The target is a YCII-related domain-containing protein from Oceanospirillales, possibly a single domain of it: MRLACIFTDKIEMNEHRKMYGSDHLNYLKENNKEILIGGGFRDEVDGQFVGGMWILEVASFERATELIENDPYFVPELRSYKLKLWGKACDEPVVL

The starting design is a 64-residue minibinder: MTIEEFVEAFEEFMERVKKGEVKTGKSLFKILKEFEKEYDTSDFSKYAVTMYFKIHAKKYLKKR

The predicted pose of the binder on its target:
């Protein structure tokens, strides 16, 4: 199944990001068959991150929850998330 | 509780988890919730307790 995950971060998350950025990138790389793409949200072009989004291809919502909560970035006090079933509208492949 | 008391409680608890004496599966945050039922961690910030578990608990969960 394909899911979208939307992350919402508290402002205190920014210091946590600085400490665990490399671990997070390694985690995304290690799981890139299931975490198909991830990225950060910003309100301004050169602004601080305020959240993020993943597109996942996983067997279940439980597996998606496991991937999200094992991420070095995930601290329940700083980051919340929502999961939705997601579908790509067009068949053309996209390279970002 | 003191820092020393916390560390001792954590180690004792995680040995029980490793032996399968606590029914949490391998979910870190379920493990943390069960620990917080047994021990009063209110002297510490929630972030600090969570980070201690994220850093130190996984070695008890490897290789059963």
């Amino acid at each position: 199944m394909r899911l979208a995950c939307i992350f919402t971060d508290k402002i205190e998350m920014n210091e946590h990001r600085k400490m665990y950025g490399s671990d997070h990138l390694n985690y995304l790389k290690e799981n890139n068959k299931e975490i198909l793409i991830g990225g950060g949200f910003r309100d301004e072009v050169d602004g601080q991150f305020v959240g993020g989004m993943w597109i996942l291809e996983v067997a279940s919502f439980e597996r998606a929850t496991e991937l999200i909560e094992n991420d070095p970035y995930f601290v329940p006090e700083l980051r919340s998330y929502k999961l939705k079933l997601w579908g790509k509208a067009c068949d053309e492949p996209v390279v970002l | 509780m003191t820092i020393e008391e916390f560390v001792e409680a954590f180690e004792e608890f995680m040995e029980r988890v490793k032996k399968g004496e606590v029914k949490t599966g391998k979910s870190l945050f379920k493990i943390l919730k069960e620990f917080e039922k047994e021990y009063d961690t209110s002297d510490f910030s929630k972030y600090a307790v969570t980070m201690y578990f994220k850093i130190h608990a996984k070695k008890y969960l490897k290789k059963r």

The site spans two helical stretches of the target, one bearing H16, Y20 and D23 and the other E66, E69 and N70, along with the loop from D71 to L78. At the start, the binder's F29, in helix 2, rests against target E69, F74 and P76, while K46, Y47, T50, M51 and K54, in helix 3, meet the loop and target H16 and Y20.

All structures and binding outcomes here are predictions from modelling, not measurements. Each trial makes substitutions in the template, the best design so far. Residues belong to the binder unless marked as the target's.

## Trial 1

Q: How does the L28Y and F29Y variant compare with the starting design?

A: It is predicted to bind better and becomes the template. In helix 2, L28 had no lasting contact, whereas Y28 lies against target F74 and hydrogen-bonds to its backbone. Y29 keeps the partners F29 had. The binder shifts, bringing K26 and S27 to target E66, E69 and N70, while M51 loses its contacts and Y47 its bond to target H16. Neither tyrosine can be credited alone.

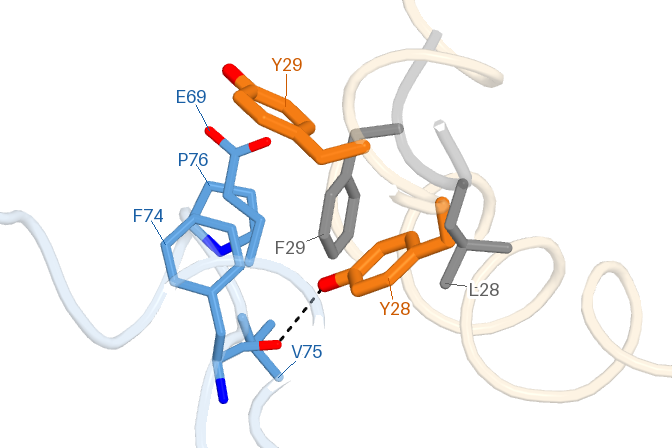
F29Y and L28Y near target E69, F74, V75 and P76, with old side chains gray, new ones orange and target residues blue. In every panel, a dashed line is a polar contact in that particular model; the text counts only contacts that most of the models share.

## Trial 2

Q: What's the verdict on K26F with T50H?

A: Very unfavourable, with much weaker predicted binding. K26, in the loop before helix 2, lay against target E66, and T50 hydrogen-bonded to target E77. The variant has no reliable placement, so neither new ring can be singled out as the cause.

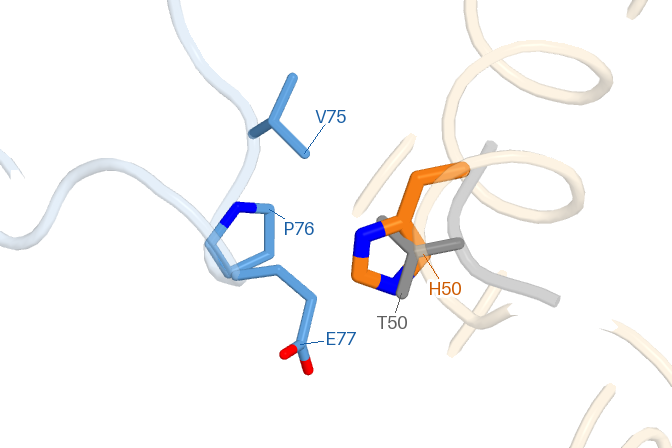
T50H near target V75, P76 and E77.

## Trial 3

Q: Is the Y28L and Y47R variant a stronger binder than the template?

A: No, it is predicted to be far weaker, and its position is uncertain. Leucine cannot make Y28's side-chain hydrogen bond, and arginine puts a charge where Y47 met the nonpolar target V75 and L78, as well as E77. Either could be costly.

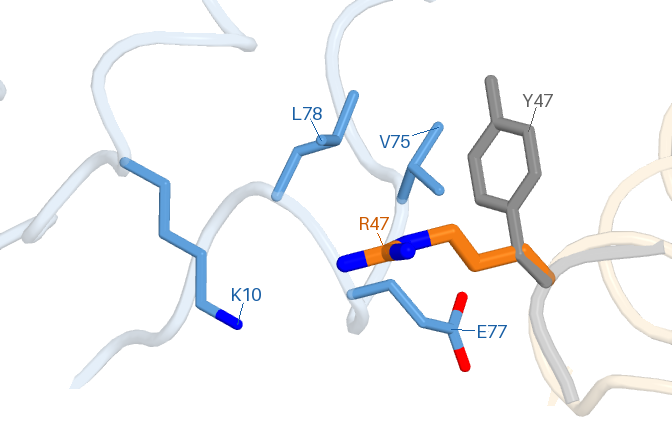
Y47R, laid onto the earlier design's pose, near target K10, V75, E77 and L78.

## Trial 4

Q: How would you describe the impact of K26F alone?

A: Negative, by prediction, with no dependable pose. K26 touched target E66 and bonded through its backbone to target N70. Removing a positive charge beside an acidic residue may be what hurts in this template.

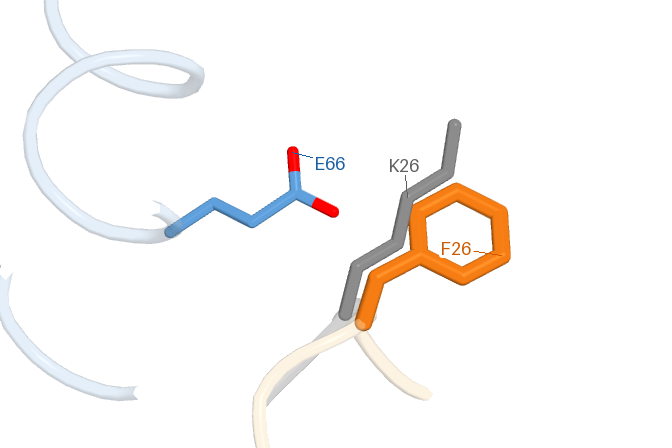
K26F beside target E66.

## Trial 5

Q: Would you expect L32Q to help the binder engage the target?

A: Yes, it is expected to help, and it joins the template. Neither side chain at this helix 2 position holds a contact with the target, so the effect is presumably indirect. Y28 trades its bond to target F74 for a backbone bond to target N70, Y47 regains its bond to target H16 while leaving E77, and K30 loses a bond to target T65.

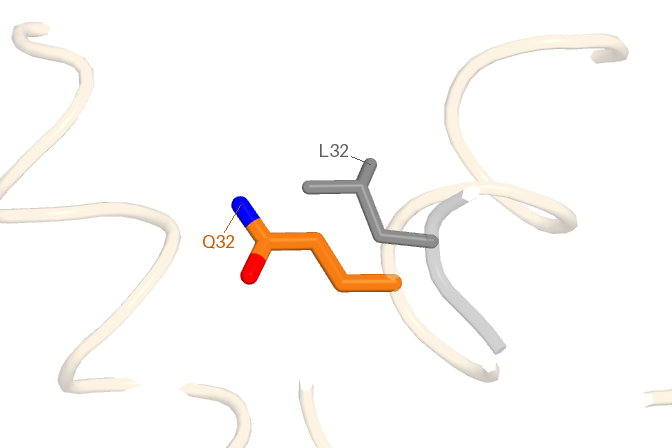
L32Q, with no target residue close enough to draw.

## Trial 6

Q: Would S27A, Y28R and K54R together count as affinity-maturing?

A: No, predicted affinity erodes sharply, and no convincing pose emerges. Alanine removes the hydroxyl that S27 offered target E69, and Y28 loses its ring beside target N70. K54 bonded to the backbone of target D71 and F74, where arginine's broader tip may fit poorly. These effects cannot be separated.

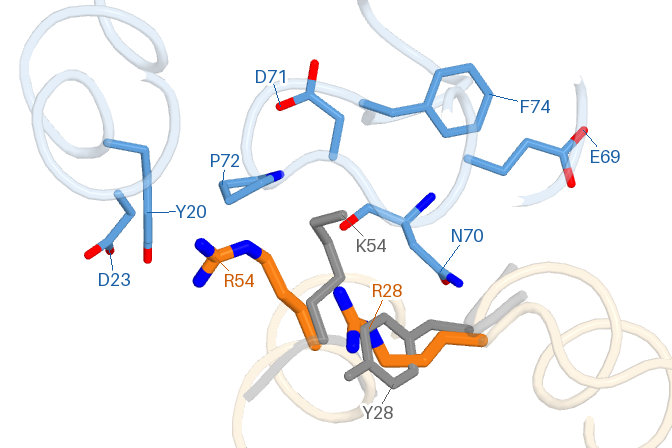
K54R and Y28R, laid onto the earlier design's pose, near target Y20, D23 and E69 to F74.

## Trial 7

Q: How does the Y29F and K30M variant compare with the template?

A: It falls far short in predicted affinity and cannot be placed reliably. Y29, against target F74 and P76, loses only its hydroxyl, while methionine cannot keep K30's salt bridge to target E69. The bridge is a plausible cause, though not an isolated one.

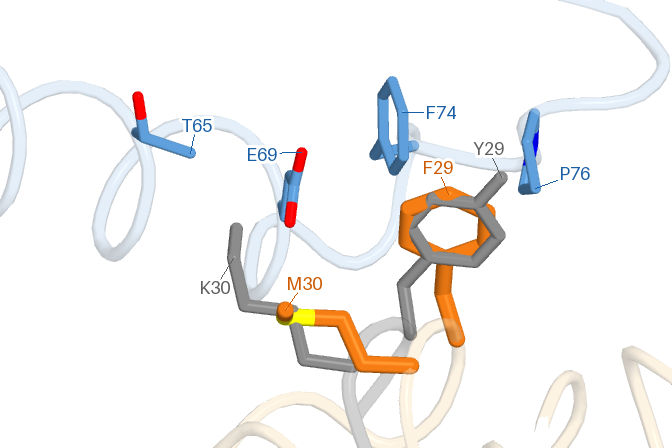
Y29F and K30M near target T65, E69, F74 and P76.

## Trial 8

Q: What's the verdict on K30T, K46Y and M51Q?

A: Unfavourable, with a large predicted loss and an unresolved pose. The variant gives up K30's bridge to target E69 and K46's charge beside target E77, and turns polar where M51 nestled against target H16 and Y20. Any of these could contribute.

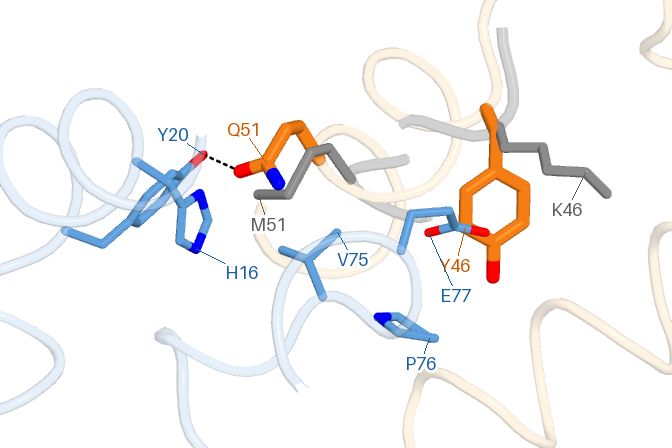
M51Q and K46Y near target H16, Y20, V75, P76 and E77.

## Trial 9

Q: Is the K26M variant a stronger binder than the template?

A: No, it is predicted to be weaker. M26 keeps both the contact with target E66 and the backbone bond to target N70, so the contacts don't explain the drop. Lost attraction to the acidic surface may play a part.

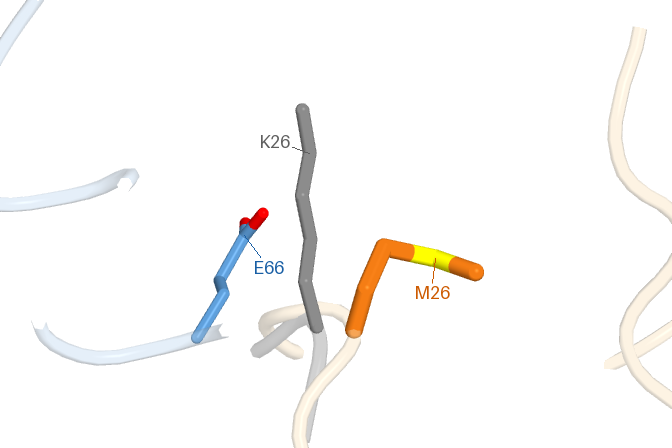
K26M beside target E66.

## Trial 10

Q: How would you describe the impact of T50H alone?

A: Positive, according to the prediction, and it is carried forward. T50 hydrogen-bonded to target E77. H50 instead bonds to the backbone of target F74 and lies across F74, V75 and P76, probably suiting this nonpolar loop because its ring can both cover surface and hydrogen-bond. K54 adds a bond to the target's E69 backbone, while K26 reaches target E62 and lets go of N70. Trial 2 gave no sign of this benefit, with K26F present and L32Q absent.

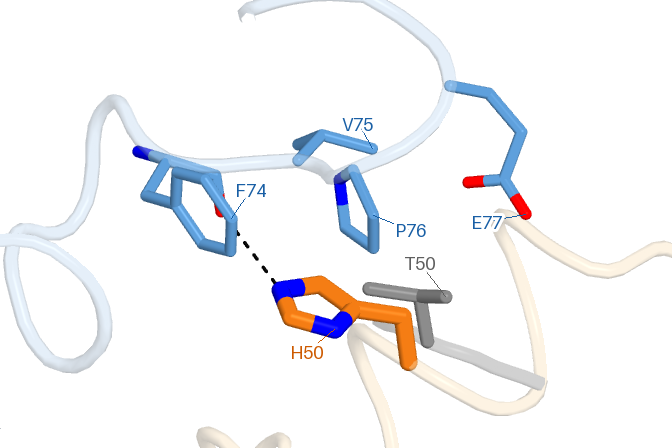
T50H near target F74, V75, P76 and E77.

## Trial 11

Q: Would you expect S27D to help engagement?

A: No, it is expected to hinder it severely, leaving no trustworthy pose. S27, just before helix 2, hydrogen-bonded to target E69. Aspartate is normally unable to donate that bond and is probably repelled by the glutamate.

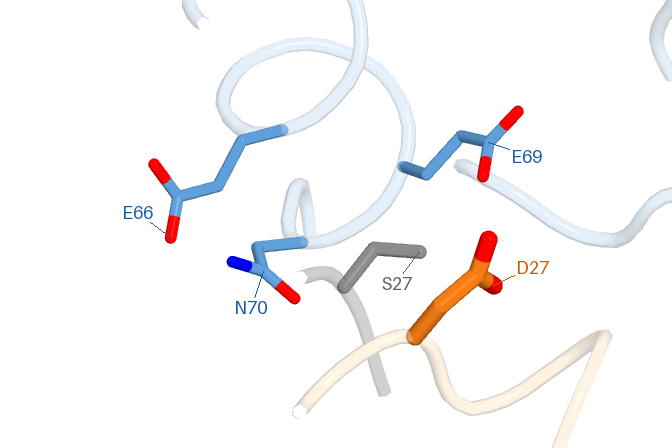
S27D near target E66, E69 and N70.

## Trial 12

Q: Would K30E count as affinity-maturing?

A: No, it erodes predicted affinity. The salt bridge from helix 2 to target E69 gives way to two neighbouring negative charges, the likely cause. K26 also loses touch with target E62, and K46 with target E77.

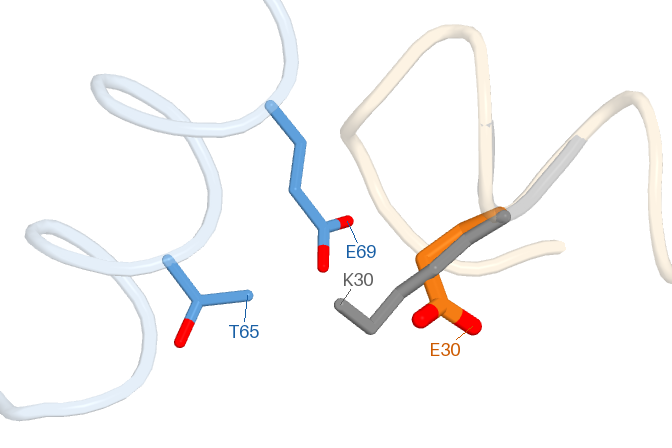
K30E near target T65 and E69.

## Trial 13

Q: How does the Y29N variant compare with the template?

A: Its predicted affinity falls short. Y29 covered target E69, F74 and P76. N29 gains a hydrogen bond to target E69 but no longer reaches P76, suggesting that the ring's coverage is worth more than the extra polar bond.

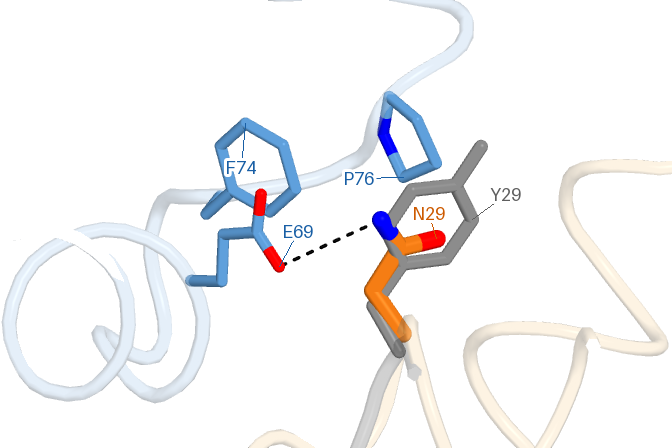
Y29N near target E69, F74 and P76.

## Trial 14

Q: What's the verdict on M51L?

A: Strongly unfavourable, with far weaker modelled binding. M51 spanned target H16 and Y20 from helix 3, whereas L51 meets only Y20. Both are hydrophobic, so methionine's longer, flexible, unbranched shape seems to matter, although one lost contact may not explain so large a drop.

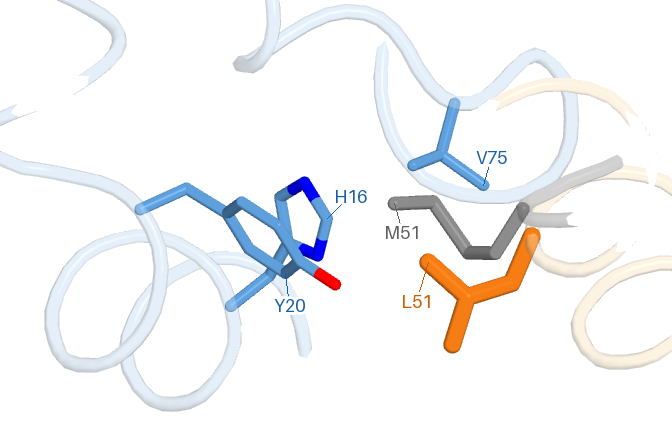
M51L near target H16, Y20 and V75.

## Trial 15

Q: Is the E8K and I55F variant a stronger binder than the template?

A: Yes, it is predicted to be stronger, and both substitutions stay. In helix 3, I55 made no lasting contact, but the larger F55 reaches target Y20, D23 and P72, and aromatic rings pair well with tyrosine and proline. K54 gains contact with target D71, while Y47 leaves target L78. Position 8, in helix 1, stays clear of the interface. F55 is the more visible explanation, but K8 could help through overall charge.

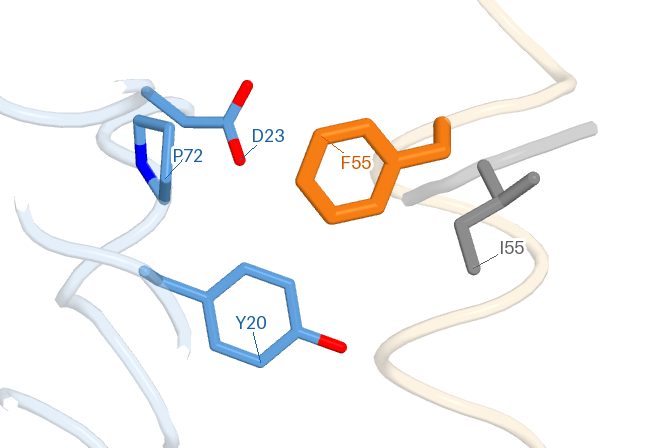
I55F near target Y20, D23 and P72.

## Trial 16

Q: How would you describe the impact of K26F with S45D?

A: Negative, as modelled. F26 touches target E62 and E66 as K26 did, without the complementary charge. Loop position 45 has no steady target partner before or after. The binder's terminal R64 gains a salt bridge to target E66, evidently not enough to compensate.

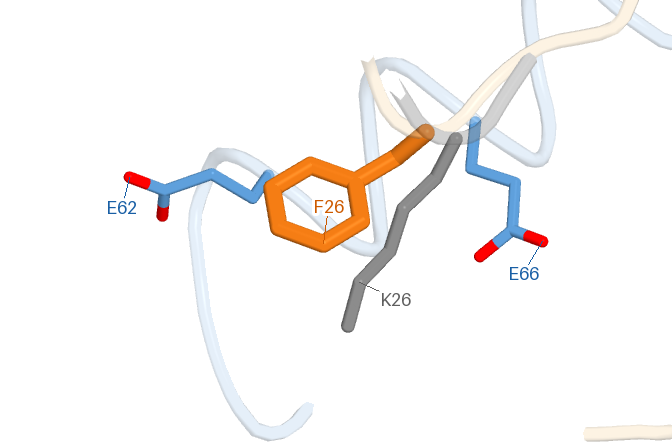
K26F near target E62 and E66.

## Trial 17

Q: Would you expect K26F, S27N and S45D together to help engagement?

A: No, they are expected to hinder it greatly. F26 leaves target E62 and E66 and makes a backbone bond to target N70. N27 retains the hydrogen bond to target E69 but less of the surrounding contact, D45 remains off the interface, and K46 loses target E77. Only S27N differs from trial 16, so it appears harmful in this combination.

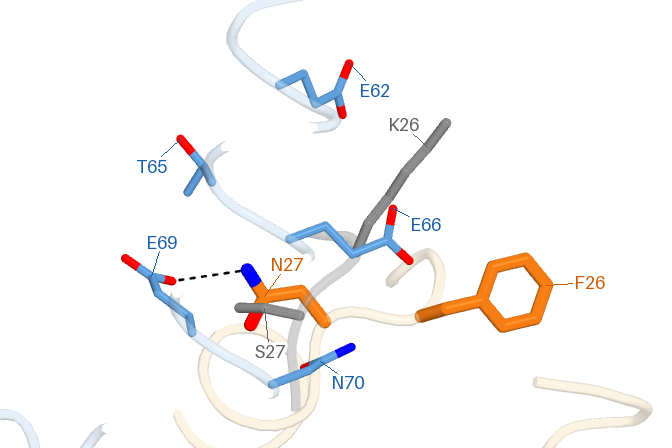
S27N and K26F near target E62, T65, E66, E69 and N70.

## Trial 18

Q: Would K26F, S27N and F44L together count as affinity-maturing?

A: Yes, predicted affinity improves, and all three enter the template. F26 again trades the target's glutamates for a backbone bond to N70. N27 bonds to target E69 and now also touches E66, which forms a salt bridge with R64. Loop position 44 makes no lasting target contact with either side chain. The reversal from trial 17 must come from adding F44L, keeping S45, or both, perhaps through the shape of that loop. The contacts don't settle it.

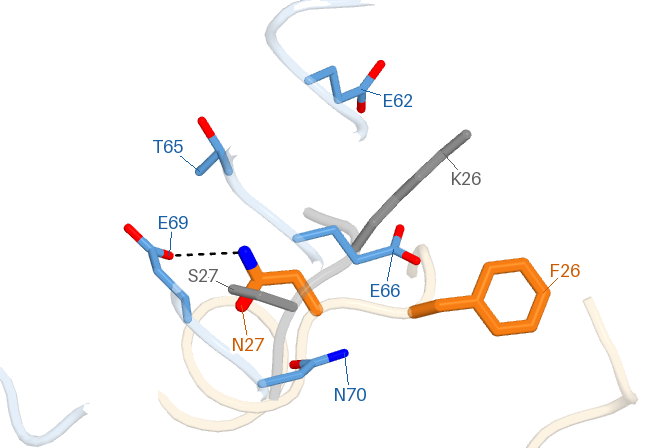
S27N and K26F near target E62, T65, E66, E69 and N70.

## Trial 19

Q: How does the K54W variant compare with the template?

A: It falls far short in predicted affinity. K54 hydrogen-bonded to the backbone of target E69, D71 and F74, an arrangement suited to lysine's compact, charged tip. W54 bonds instead to the target's N70 backbone and lies against target D23 and P72, both of which F55 loses. The bulky ring probably breaks the bonding network and crowds its neighbour.

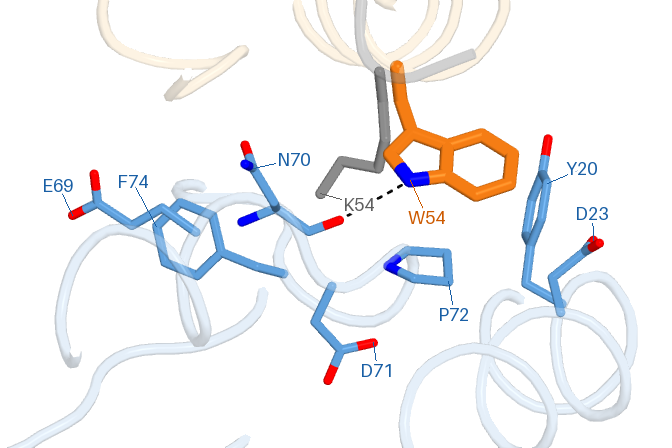
K54W near target Y20, D23 and E69 to F74.

## The final design

The best design comes from trial 18. It carries E8K, K26F, S27N, L28Y, F29Y, L32Q, F44L, T50H and I55F, and is predicted to bind far better than the start, with a confidently modelled interface.

Final sequence: MTIEEFVKAFEEFMERVKKGEVKTGFNYYKIQKEFEKEYDTSDLSKYAVHMYFKFHAKKYLKKR

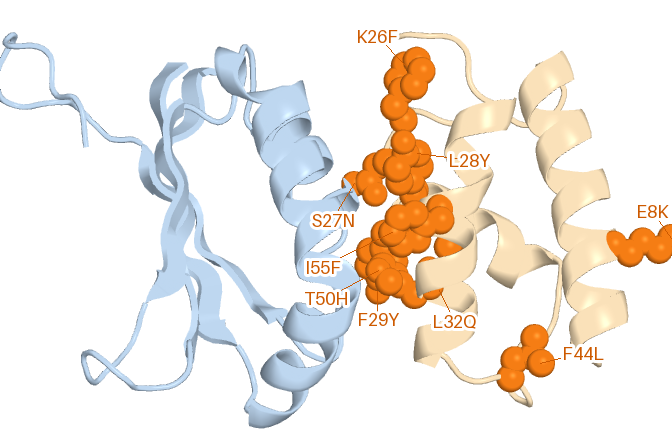
The final complex, with the target pale blue, the binder pale orange and side chains that differ from the start as orange spheres.

## What this target wants

The predictions favor a binder that grips the target's loop with both hydrogen bonds and rings. In helix 3, that means lysine at 54 for the backbone of target E69, D71 and F74, histidine at 50 across target F74 to P76, and methionine at 51 between target H16 and Y20. Aromatic residues at 47 and 55 extend the interface, though neither was varied alone. In helix 2, tyrosine at 29 covers target F74 and P76, and Y28 rests on target N70.

Beside target E69, the predictions favor a neutral hydrogen-bond donor at 27 and lysine over glutamate at 30, although K30's bridge is not among the final contacts. Position 26 depends on context, with phenylalanine coming out ahead only alongside N27 and L44. Positions off the interface, such as 32, can matter too.

The choices to avoid, by these predictions, are acids facing target E69, asparagine in place of the ring at 29, leucine at 51 and tryptophan at 54.